The binder covers a mostly helical patch on Cbei_0205, an uncharacterized protein from Clostridium beijerinckii, where tyrosine, leucine and isoleucine side chains lie among charged and polar ones.

Target sequence: MDRFNCILNDTEYIYYLKRNKKFEKDRKFCKHNLKHFLDVARIAQLINLEESLGFNKEIIYTTAILHDIGKSLQYENGTPHEISSWEISKEILHNYRYNEEEIEIIKQGILGHRDKKSENFAQLMYRADKLSRLCISCKSIDECNWGDEKKNFKIYY

Starting minibinder, 70 residues: SLDIGPLLDPELTPADIAELEEFARDIQAMSDEEAYEEVMRRAEGRPLILIKGMHRILRRVRRLRRRARQ

The predicted pose of the binder on its target:
Amino acid sequence: MDRFNCILNDTEYIYYLKRNKKFEKDRKFCKHNLKHFLDVARIAQLINLEESLGFNKEIIYTTAILHDIGKSLQYENGTPHEISSWEISKEILHNYRYNEEEIEIIKQGILGHRDKKSENFAQLMYRADKLSRLCISCKSIDECNWGDEKKNFKIYY
Amino acid sequence: SLDIGPLLDPELTPADIAELEEFARDIQAMSDEEAYEEVMRRAEGRPLILIKGMHRILRRVRRLRRRARQ
Repeated sequence: MDRFNCILNDTEYIYYLKRNKKFEKDRKFCKHNLKHFLDVARIAQLINLEESLGFNKEIIYTTAILHDIGKSLQYENGTPHEISSWEISKEILHNYRYNEEEIEIIKQGILGHRDKKSENFAQLMYRADKLSRLCISCKSIDECNWGDEKKNFKIYY
Repeated sequence: SLDIGPLLDPELTPADIAELEEFARDIQAMSDEEAYEEVMRRAEGRPLILIKGMHRILRRVRRLRRRARQ
């Protein structure tokens, strides 16, 4: 977990985290902050353990904190946030000595976290992201454009 | 004295490179905190390739400063 914690203290990572907060200041829907990212990480790790999937905990946590880090660019210029999140993540991962095999797994998790048809590690991250949603307490649920299959009204983790 | 050439993405335009060179000169007179805030200001409305360039430069400057404080 040392590399994961180094990323949390990385100046560039913190910059994008603050940028998400700035662009979401008046957002009435789900926000993309560190609390959300850690919820996704913990849920993904619980699934990983309960289903004996065998993925590495640090890779799960690293993917979770990076998966939506580019959301501010989607608000600003429309670039899909999974693409921007991956572009931001490439260099950060190299700087903290993730190897090429680890980076490829994280890439798949970031790019596939929104895709129900994703397989393997990306499917784990998709499931965890969906299960992290707190639609049961969402004050804007009546205005939410998501179909019911994207919402989550139950707490499992 | 700071050579930013190795930090430049090959896809940057000459205008982008000039912008990053000016950024590099300006932040050398700033504290680490002031330089970080300067990235926040200059990045508004800018493409990701430039934002990444600014962070590469900031990271290099902060590293050099840590070594010089020994």

The binder's helix 2 lies against target T11, Y15 and K18, and the following loop passes target K22 and E76. Helix 3 spans the patch from target L73 and I88 to E12 and E91. All structures and effects here are computed predictions, not measurements. Each mutant is built on, and compared with, the current lead, the best design so far.

We begin in the loop with E44Q, which neutralizes a glutamate paired with target K22. With this substitution, the binder is predicted to bind about as before. The glutamine only grazes target R19, K22 and E76, so the salt bridge seems dispensable. The starting design stays.

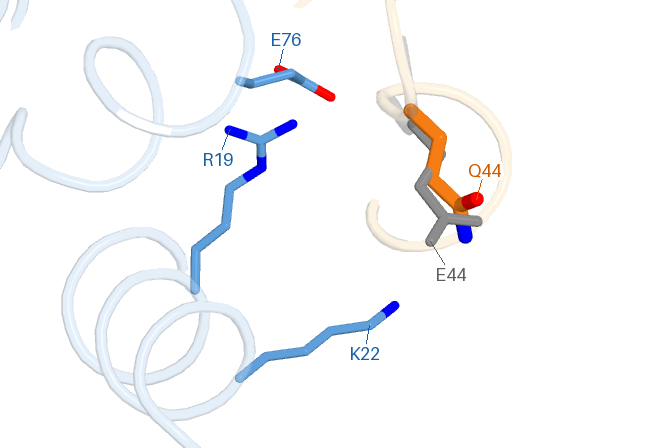
E44Q beside target R19, K22 and E76, with the old side chain gray, the new one orange and target residues blue. Only one of the repeated predictions is pictured each time, with dashes for its possible hydrogen bonds; only those that persist from model to model count as bonds in the text.

V39R replaces a helix 2 valine that rests against target Y15. My guess from the modelling is that it greatly weakens binding. No reliable pose emerges, perhaps because a long, charged side chain fits poorly where a small nonpolar one meets the ring.

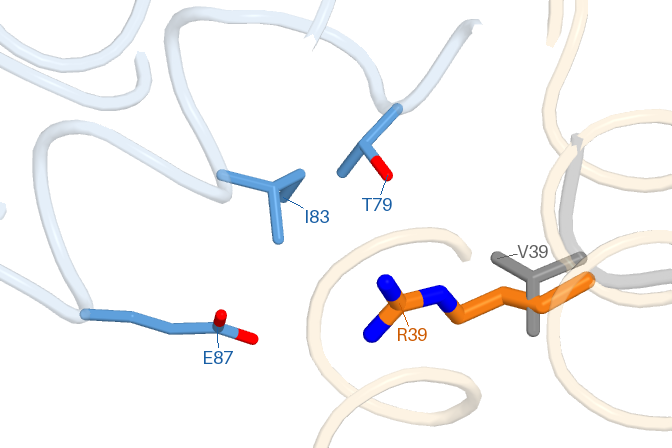
V39R, with the old binder laid onto the new pose, near target T79, I83 and E87.

H55F changes a helix 3 histidine lying against target E12 and Y15. Engineered into the current lead, it tightens predicted binding and is carried forward. Phenylalanine keeps those partners and adds target T11, while binder R59 trades its salt bridge to target D10 for one to E91. A nonpolar ring probably suits the surface beside the tyrosine better.

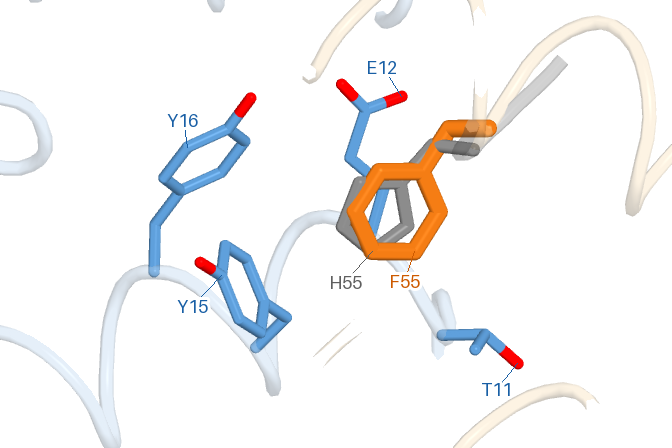
H55F among target T11, E12, Y15 and Y16.

The next mutant combines Y36M in helix 2, P47S in the loop and R62F in helix 3. The tyrosine touches target T11 and Y15, the proline has no steady partner, and the arginine hydrogen-bonds to target T11. With these substitutions, modelled binding is about the same, and none is kept. Both M36 and F62 lean on target T11, so new packing may offset the lost contacts.

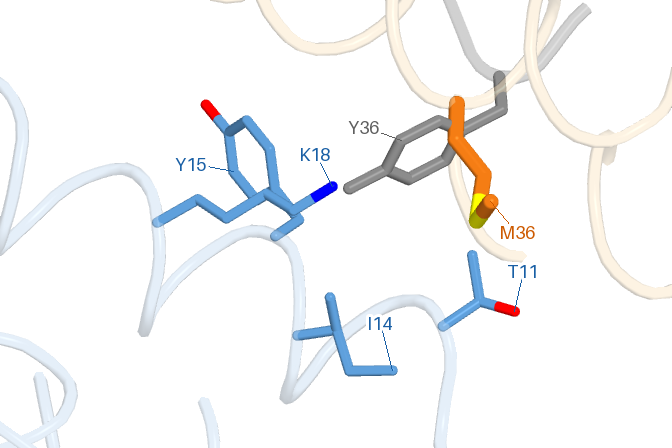
Y36M near target T11, I14, Y15 and K18.

F55K and R56Y alter helix 3, replacing the ring over target T11, E12 and Y15 and an arginine paired with target E91. I expect the pair to weaken binding greatly. The binder can no longer be placed with confidence. Losing either the aromatic packing or the charge pairing could be responsible.

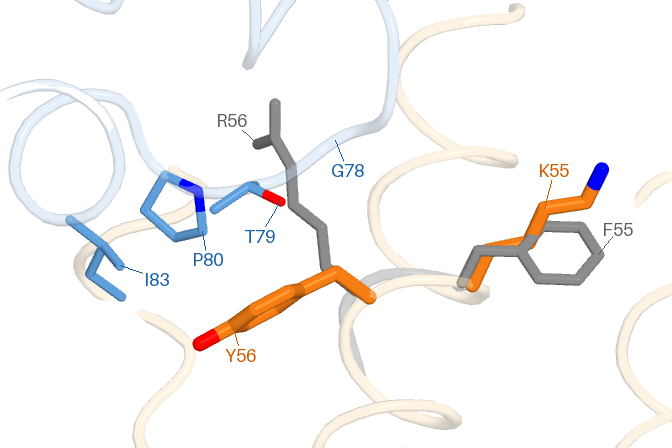
F55K and R56Y, with the old binder laid onto the new pose, near target T79, P80 and I83.

Y36Q, G45R and K52Y come together. The tyrosine meets target T11 and Y15, the loop glycine's backbone hydrogen-bonds to target E76, and the helix 3 lysine forms a salt bridge and a hydrogen bond with target E87. Built into the current lead, they loosen predicted binding. Q36 hydrogen-bonds to target T11 and Y52 reaches target E91, but the salt bridge and the loop's hydrogen bond disappear, which may outweigh those gains.

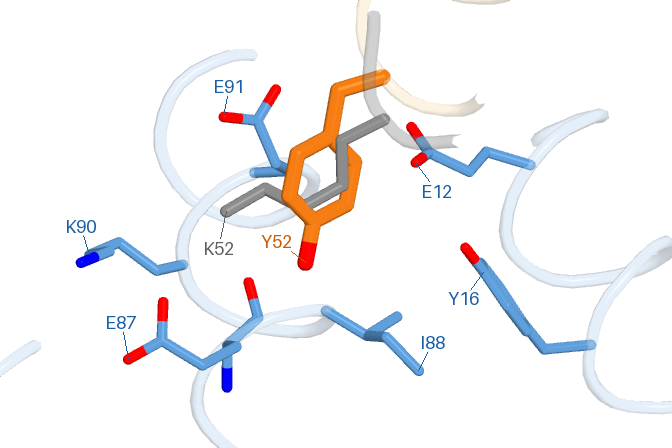
K52Y near target Y16, E87, I88 and E91.

F55S puts a small polar residue in place of the ring covering target T11, E12 and Y15. With it, the binder is predicted to bind far less avidly, and no dependable pose is found. Because this substitution comes alone, it suggests that the ring's nonpolar bulk is central to the interface.

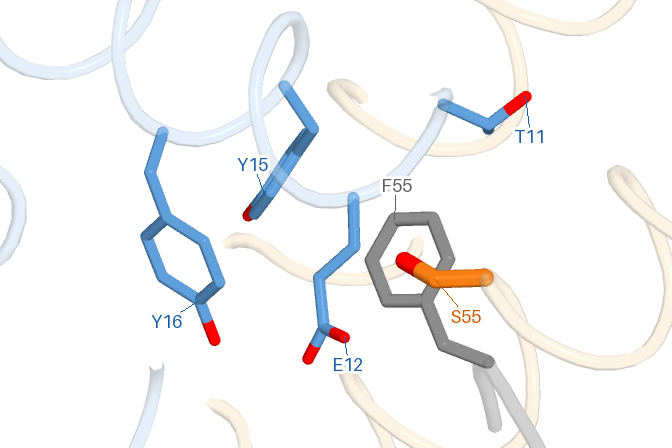
F55S among target T11, E12, Y15 and Y16.

Now consider M40W, E44K and L48V. The helix 2 methionine touches target Y15, the glutamate by now only skims target K22 and E76, and the helix 3 leucine sits against target Y16, L73 and I88. My expectation is that the set strengthens binding, and it enters the current lead. W40 spreads across target Y15, K18 and R19, V48 meets target L73, E87 and I88, and K44 makes little contact. The broad indole is a plausible source of the gain, though this mutant cannot separate the substitutions.

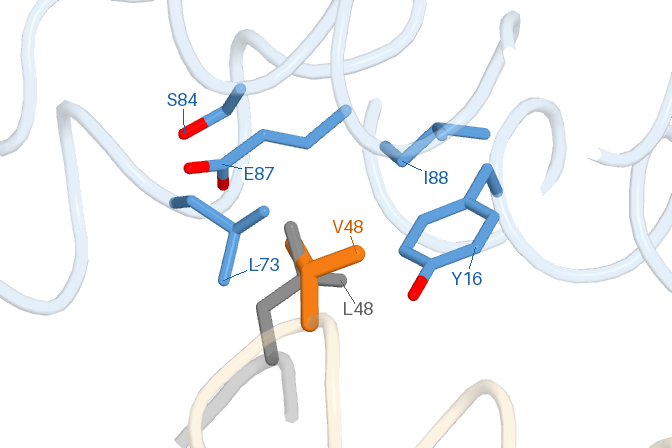
L48V near target Y16, L73, E87 and I88.

W40Y exchanges that tryptophan, spanning target Y15, K18 and R19, for a smaller aromatic. Introduced into the current lead, it sharply loosens computed binding. Tyrosine retains target Y15 and K18 but misses R19, suggesting that the indole's reach matters in this setting.

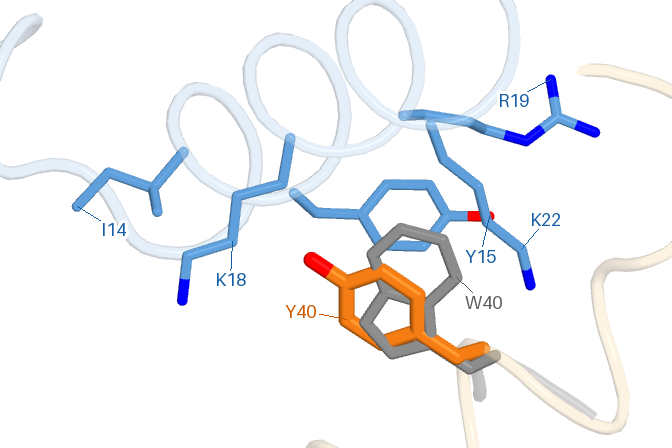
W40Y beside target Y15, K18 and R19.

W40Q replaces the same tryptophan, while R59Y removes a helix 3 arginine bridging target E12 and E91. With both, the binder is expected to bind far less avidly. The pose is too uncertain to read, but giving up a large ring and a positive charge between acidic residues could each be costly.

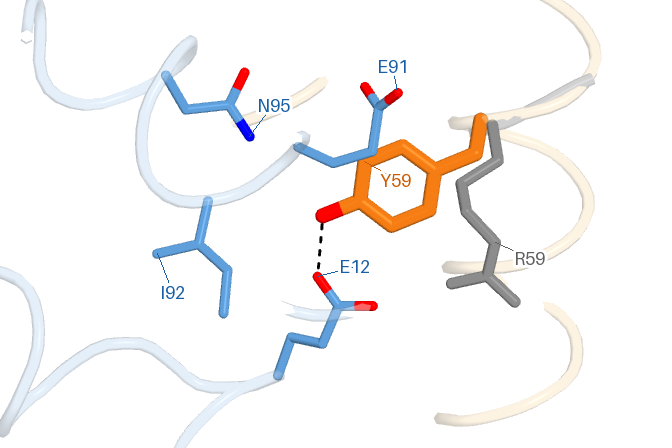
R59Y, with the old binder laid onto the new pose, near target E12, E91 and N95.

K44E restores the original loop residue where lysine skims target E76. It comes with K52L, replacing a lysine that touches target E91 and hydrogen-bonds to the backbone of target E87. My guess from the prediction is that binding strengthens slightly, and both are kept. L52 lies against target E87 and E91, probably along their nonpolar stems, and binder I51 gains contact with target Y15. E44 remains peripheral.

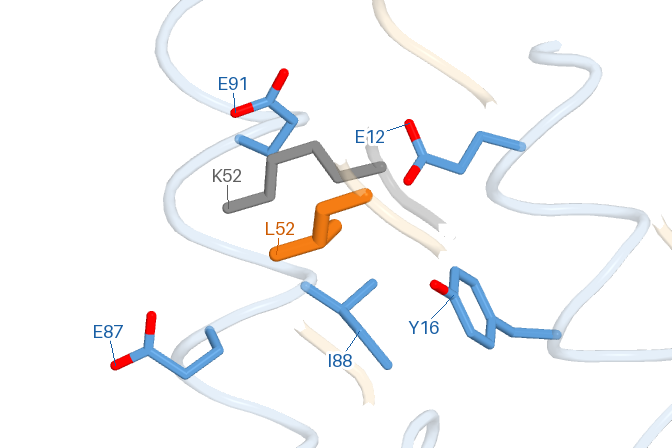
K52L near target E87, I88 and E91.

L8V changes a loop leucine with no lasting target contact, and W40Y changes the ring over target Y15, K18 and R19. Engineered into the current lead, they greatly loosen predicted binding, leaving no trustworthy pose. The earlier result for W40Y alone makes it the likelier cause.

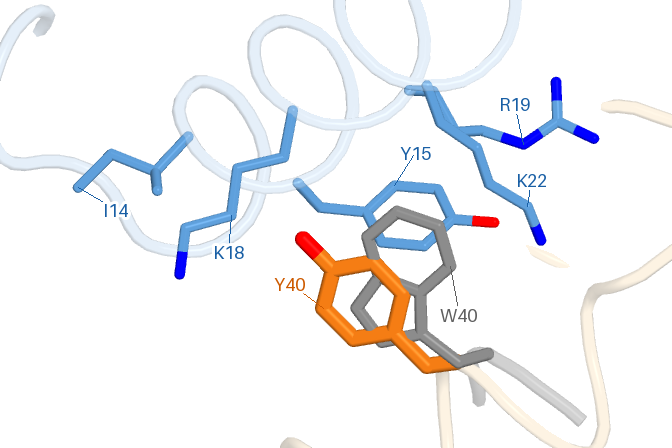
W40Y near target I14, Y15, K18 and R19.

W40Y next appears with Y36K and V48L. Besides the tryptophan, these replace the tyrosine on target T11 and Y15 and the valine on target L73 and I88. With all three, the binder is modelled to bind much as before, so the current lead stays. K36 touches target T11, Y40 shifts to hydrogen-bond with that residue's backbone, and L48 adds target Y16 and S84. This repacking may make up for the missing indole, a reminder that a substitution's effect depends on its company.

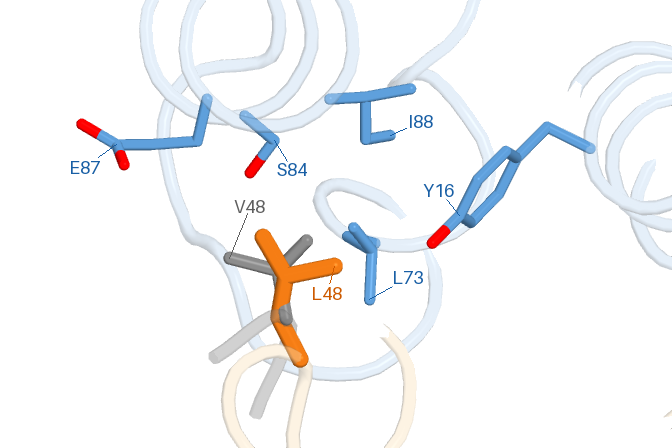
V48L among target Y16, L73, S84 and I88.

R62L removes the helix 3 arginine that hydrogen-bonds to target T11. I expect it to weaken binding greatly. Leucine cannot form that bond and finds no steady partner. Phenylalanine still touches the threonine in the earlier neutral combination, so keeping some contact here may be what counts.

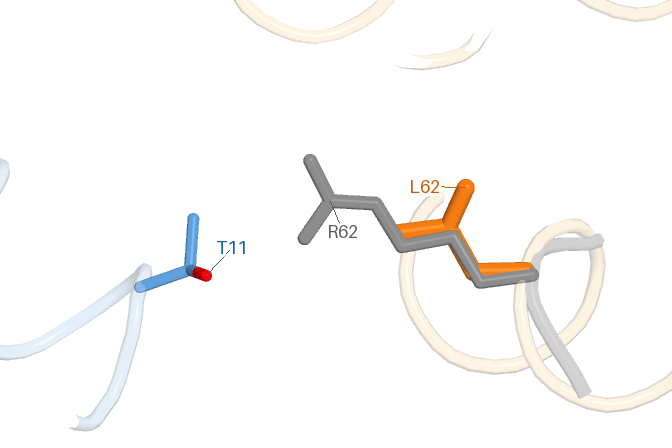
R62L beside target T11.

I51Y and F55Y place tyrosines in helix 3, where isoleucine touches target Y15 and Y16 and phenylalanine covers target T11, E12 and Y15. Added to the current lead, they severely loosen modelled binding. No convincing pose results. Extra bulk and hydroxyl groups may crowd the space around the target's tyrosines.

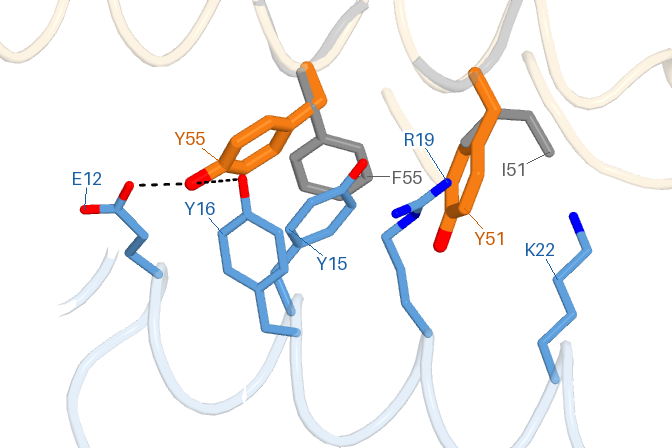
I51Y and F55Y, with the old binder laid onto the new pose, near target E12, Y15 and Y16.

E11K in a loop and F23L in helix 1 change binder residues without steady target contacts. They accompany R46K, at a loop position whose backbone hydrogen-bonds to target N77. With these, the binder is predicted to bind far less avidly. K46 merely brushes target L73, E76 and N77. Lysine has the same backbone as arginine, so the lost bond may reflect a shifted loop or fold, but the contacts do not settle the cause.

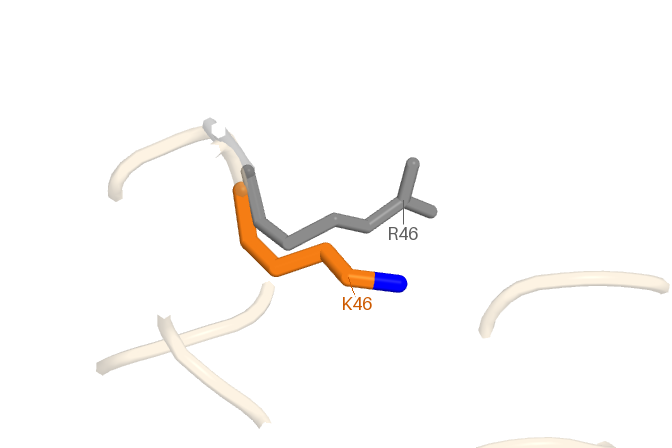
R46K, with no target residue close enough to be drawn.

F55M and R62Y replace the ring on target T11, E12 and Y15 and the arginine bonded to target T11. My expectation is much weaker binding. M55 keeps target E12 and Y15 but loses T11, which Y62 hardly reaches, and binder R59 swaps target E91 for D10. A poorer hold around the threonine is a reasonable explanation.

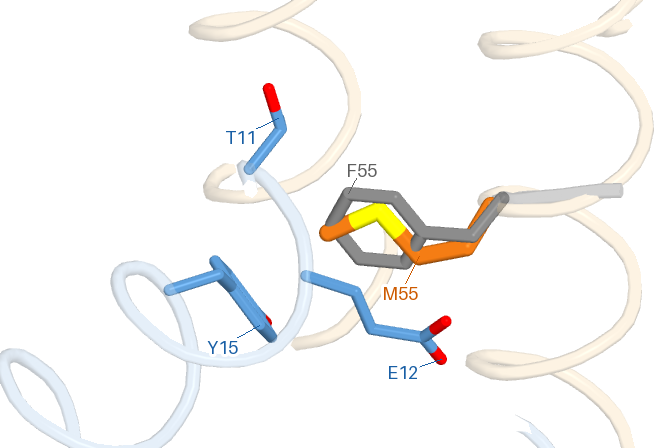
F55M beside target T11, E12 and Y15.

W40Y is tried alone again, now with binder E44 and L52 in place and the tryptophan still across target Y15, K18 and R19. Put into this lead, it greatly loosens predicted binding. Contact with target R19 again vanishes, and binder Y36 and V39 come away from target Y15, so the indole may also support its neighbors' packing.

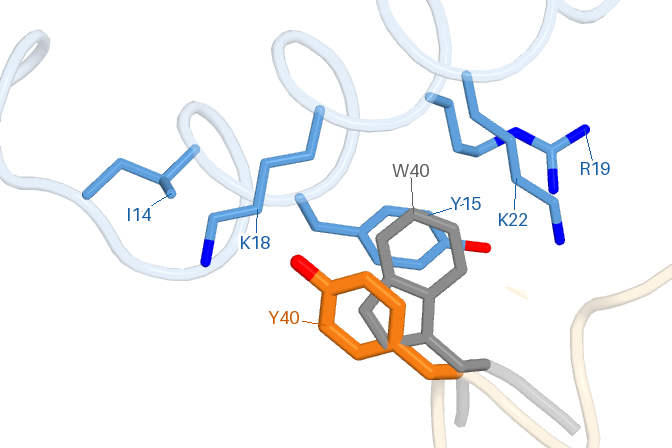
W40Y alongside target Y15, K18, R19 and K22.

Y36K and W40Y, replacing the aromatics that together cover target T11, Y15, K18 and R19, are combined with G53A at a helix 3 glycine with no steady partner. With this set, the binder is expected to bind far less avidly. Y40 bonds to the backbone of target T11 as in the neutral mutant containing V48L, but here V48 loses target I88. Either the leucine compensates in that mutant or the alanine does harm in this one.

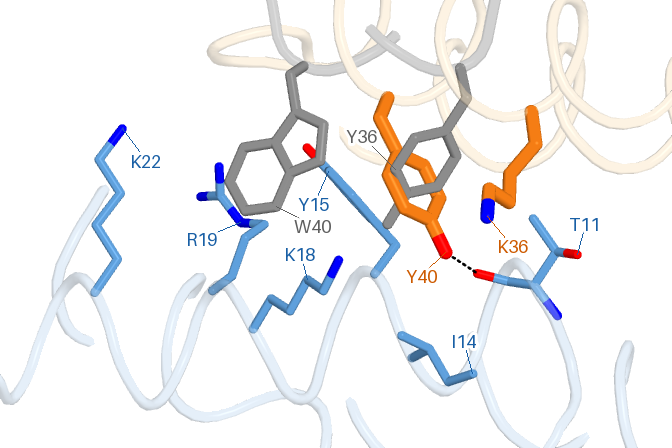
Y36K and W40Y near target T11, Y15, K18 and R19.

The best design overall carries M40W, L48V, K52L and H55F, with position 44 back to glutamate. It is predicted to bind far better than the start, with moderate confidence in its modelled interface.

Final sequence: SLDIGPLLDPELTPADIAELEEFARDIQAMSDEEAYEEVWRRAEGRPVILILGMFRILRRVRRLRRRARQ

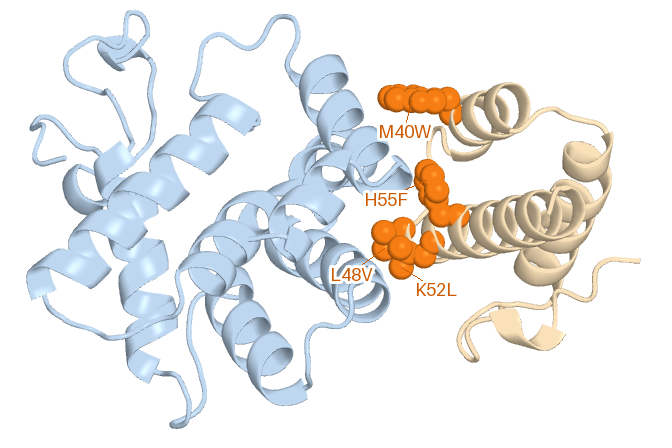
The final complex, with the target pale blue, the binder pale orange and side chains that differ from the start as orange spheres.

The predictions favor a binder that surrounds target Y15 with aromatic and nonpolar side chains, chiefly phenylalanine at 55 and tryptophan at 40, supported by Y36, V39 and I51. Aliphatic residues suit position 48, against target L73 and I88, and position 52, along target E87 and E91. Around this core, the favored design uses arginines at 56 and 59 for the acidic patch of target E12 and E91, an arginine at 62 for target T11, and backbone hydrogen bonds from 45 and 46 to target E76 and N77. Position 44 appears tolerant.

The predictions argue against arginine at 39, serine at 55, leucine at 62, and a smaller residue at 40 without compensating changes. Lysine, methionine or tyrosine at 55 and tyrosine at 51, 56 or 59 also look unfavorable, though that evidence comes only from combined substitutions.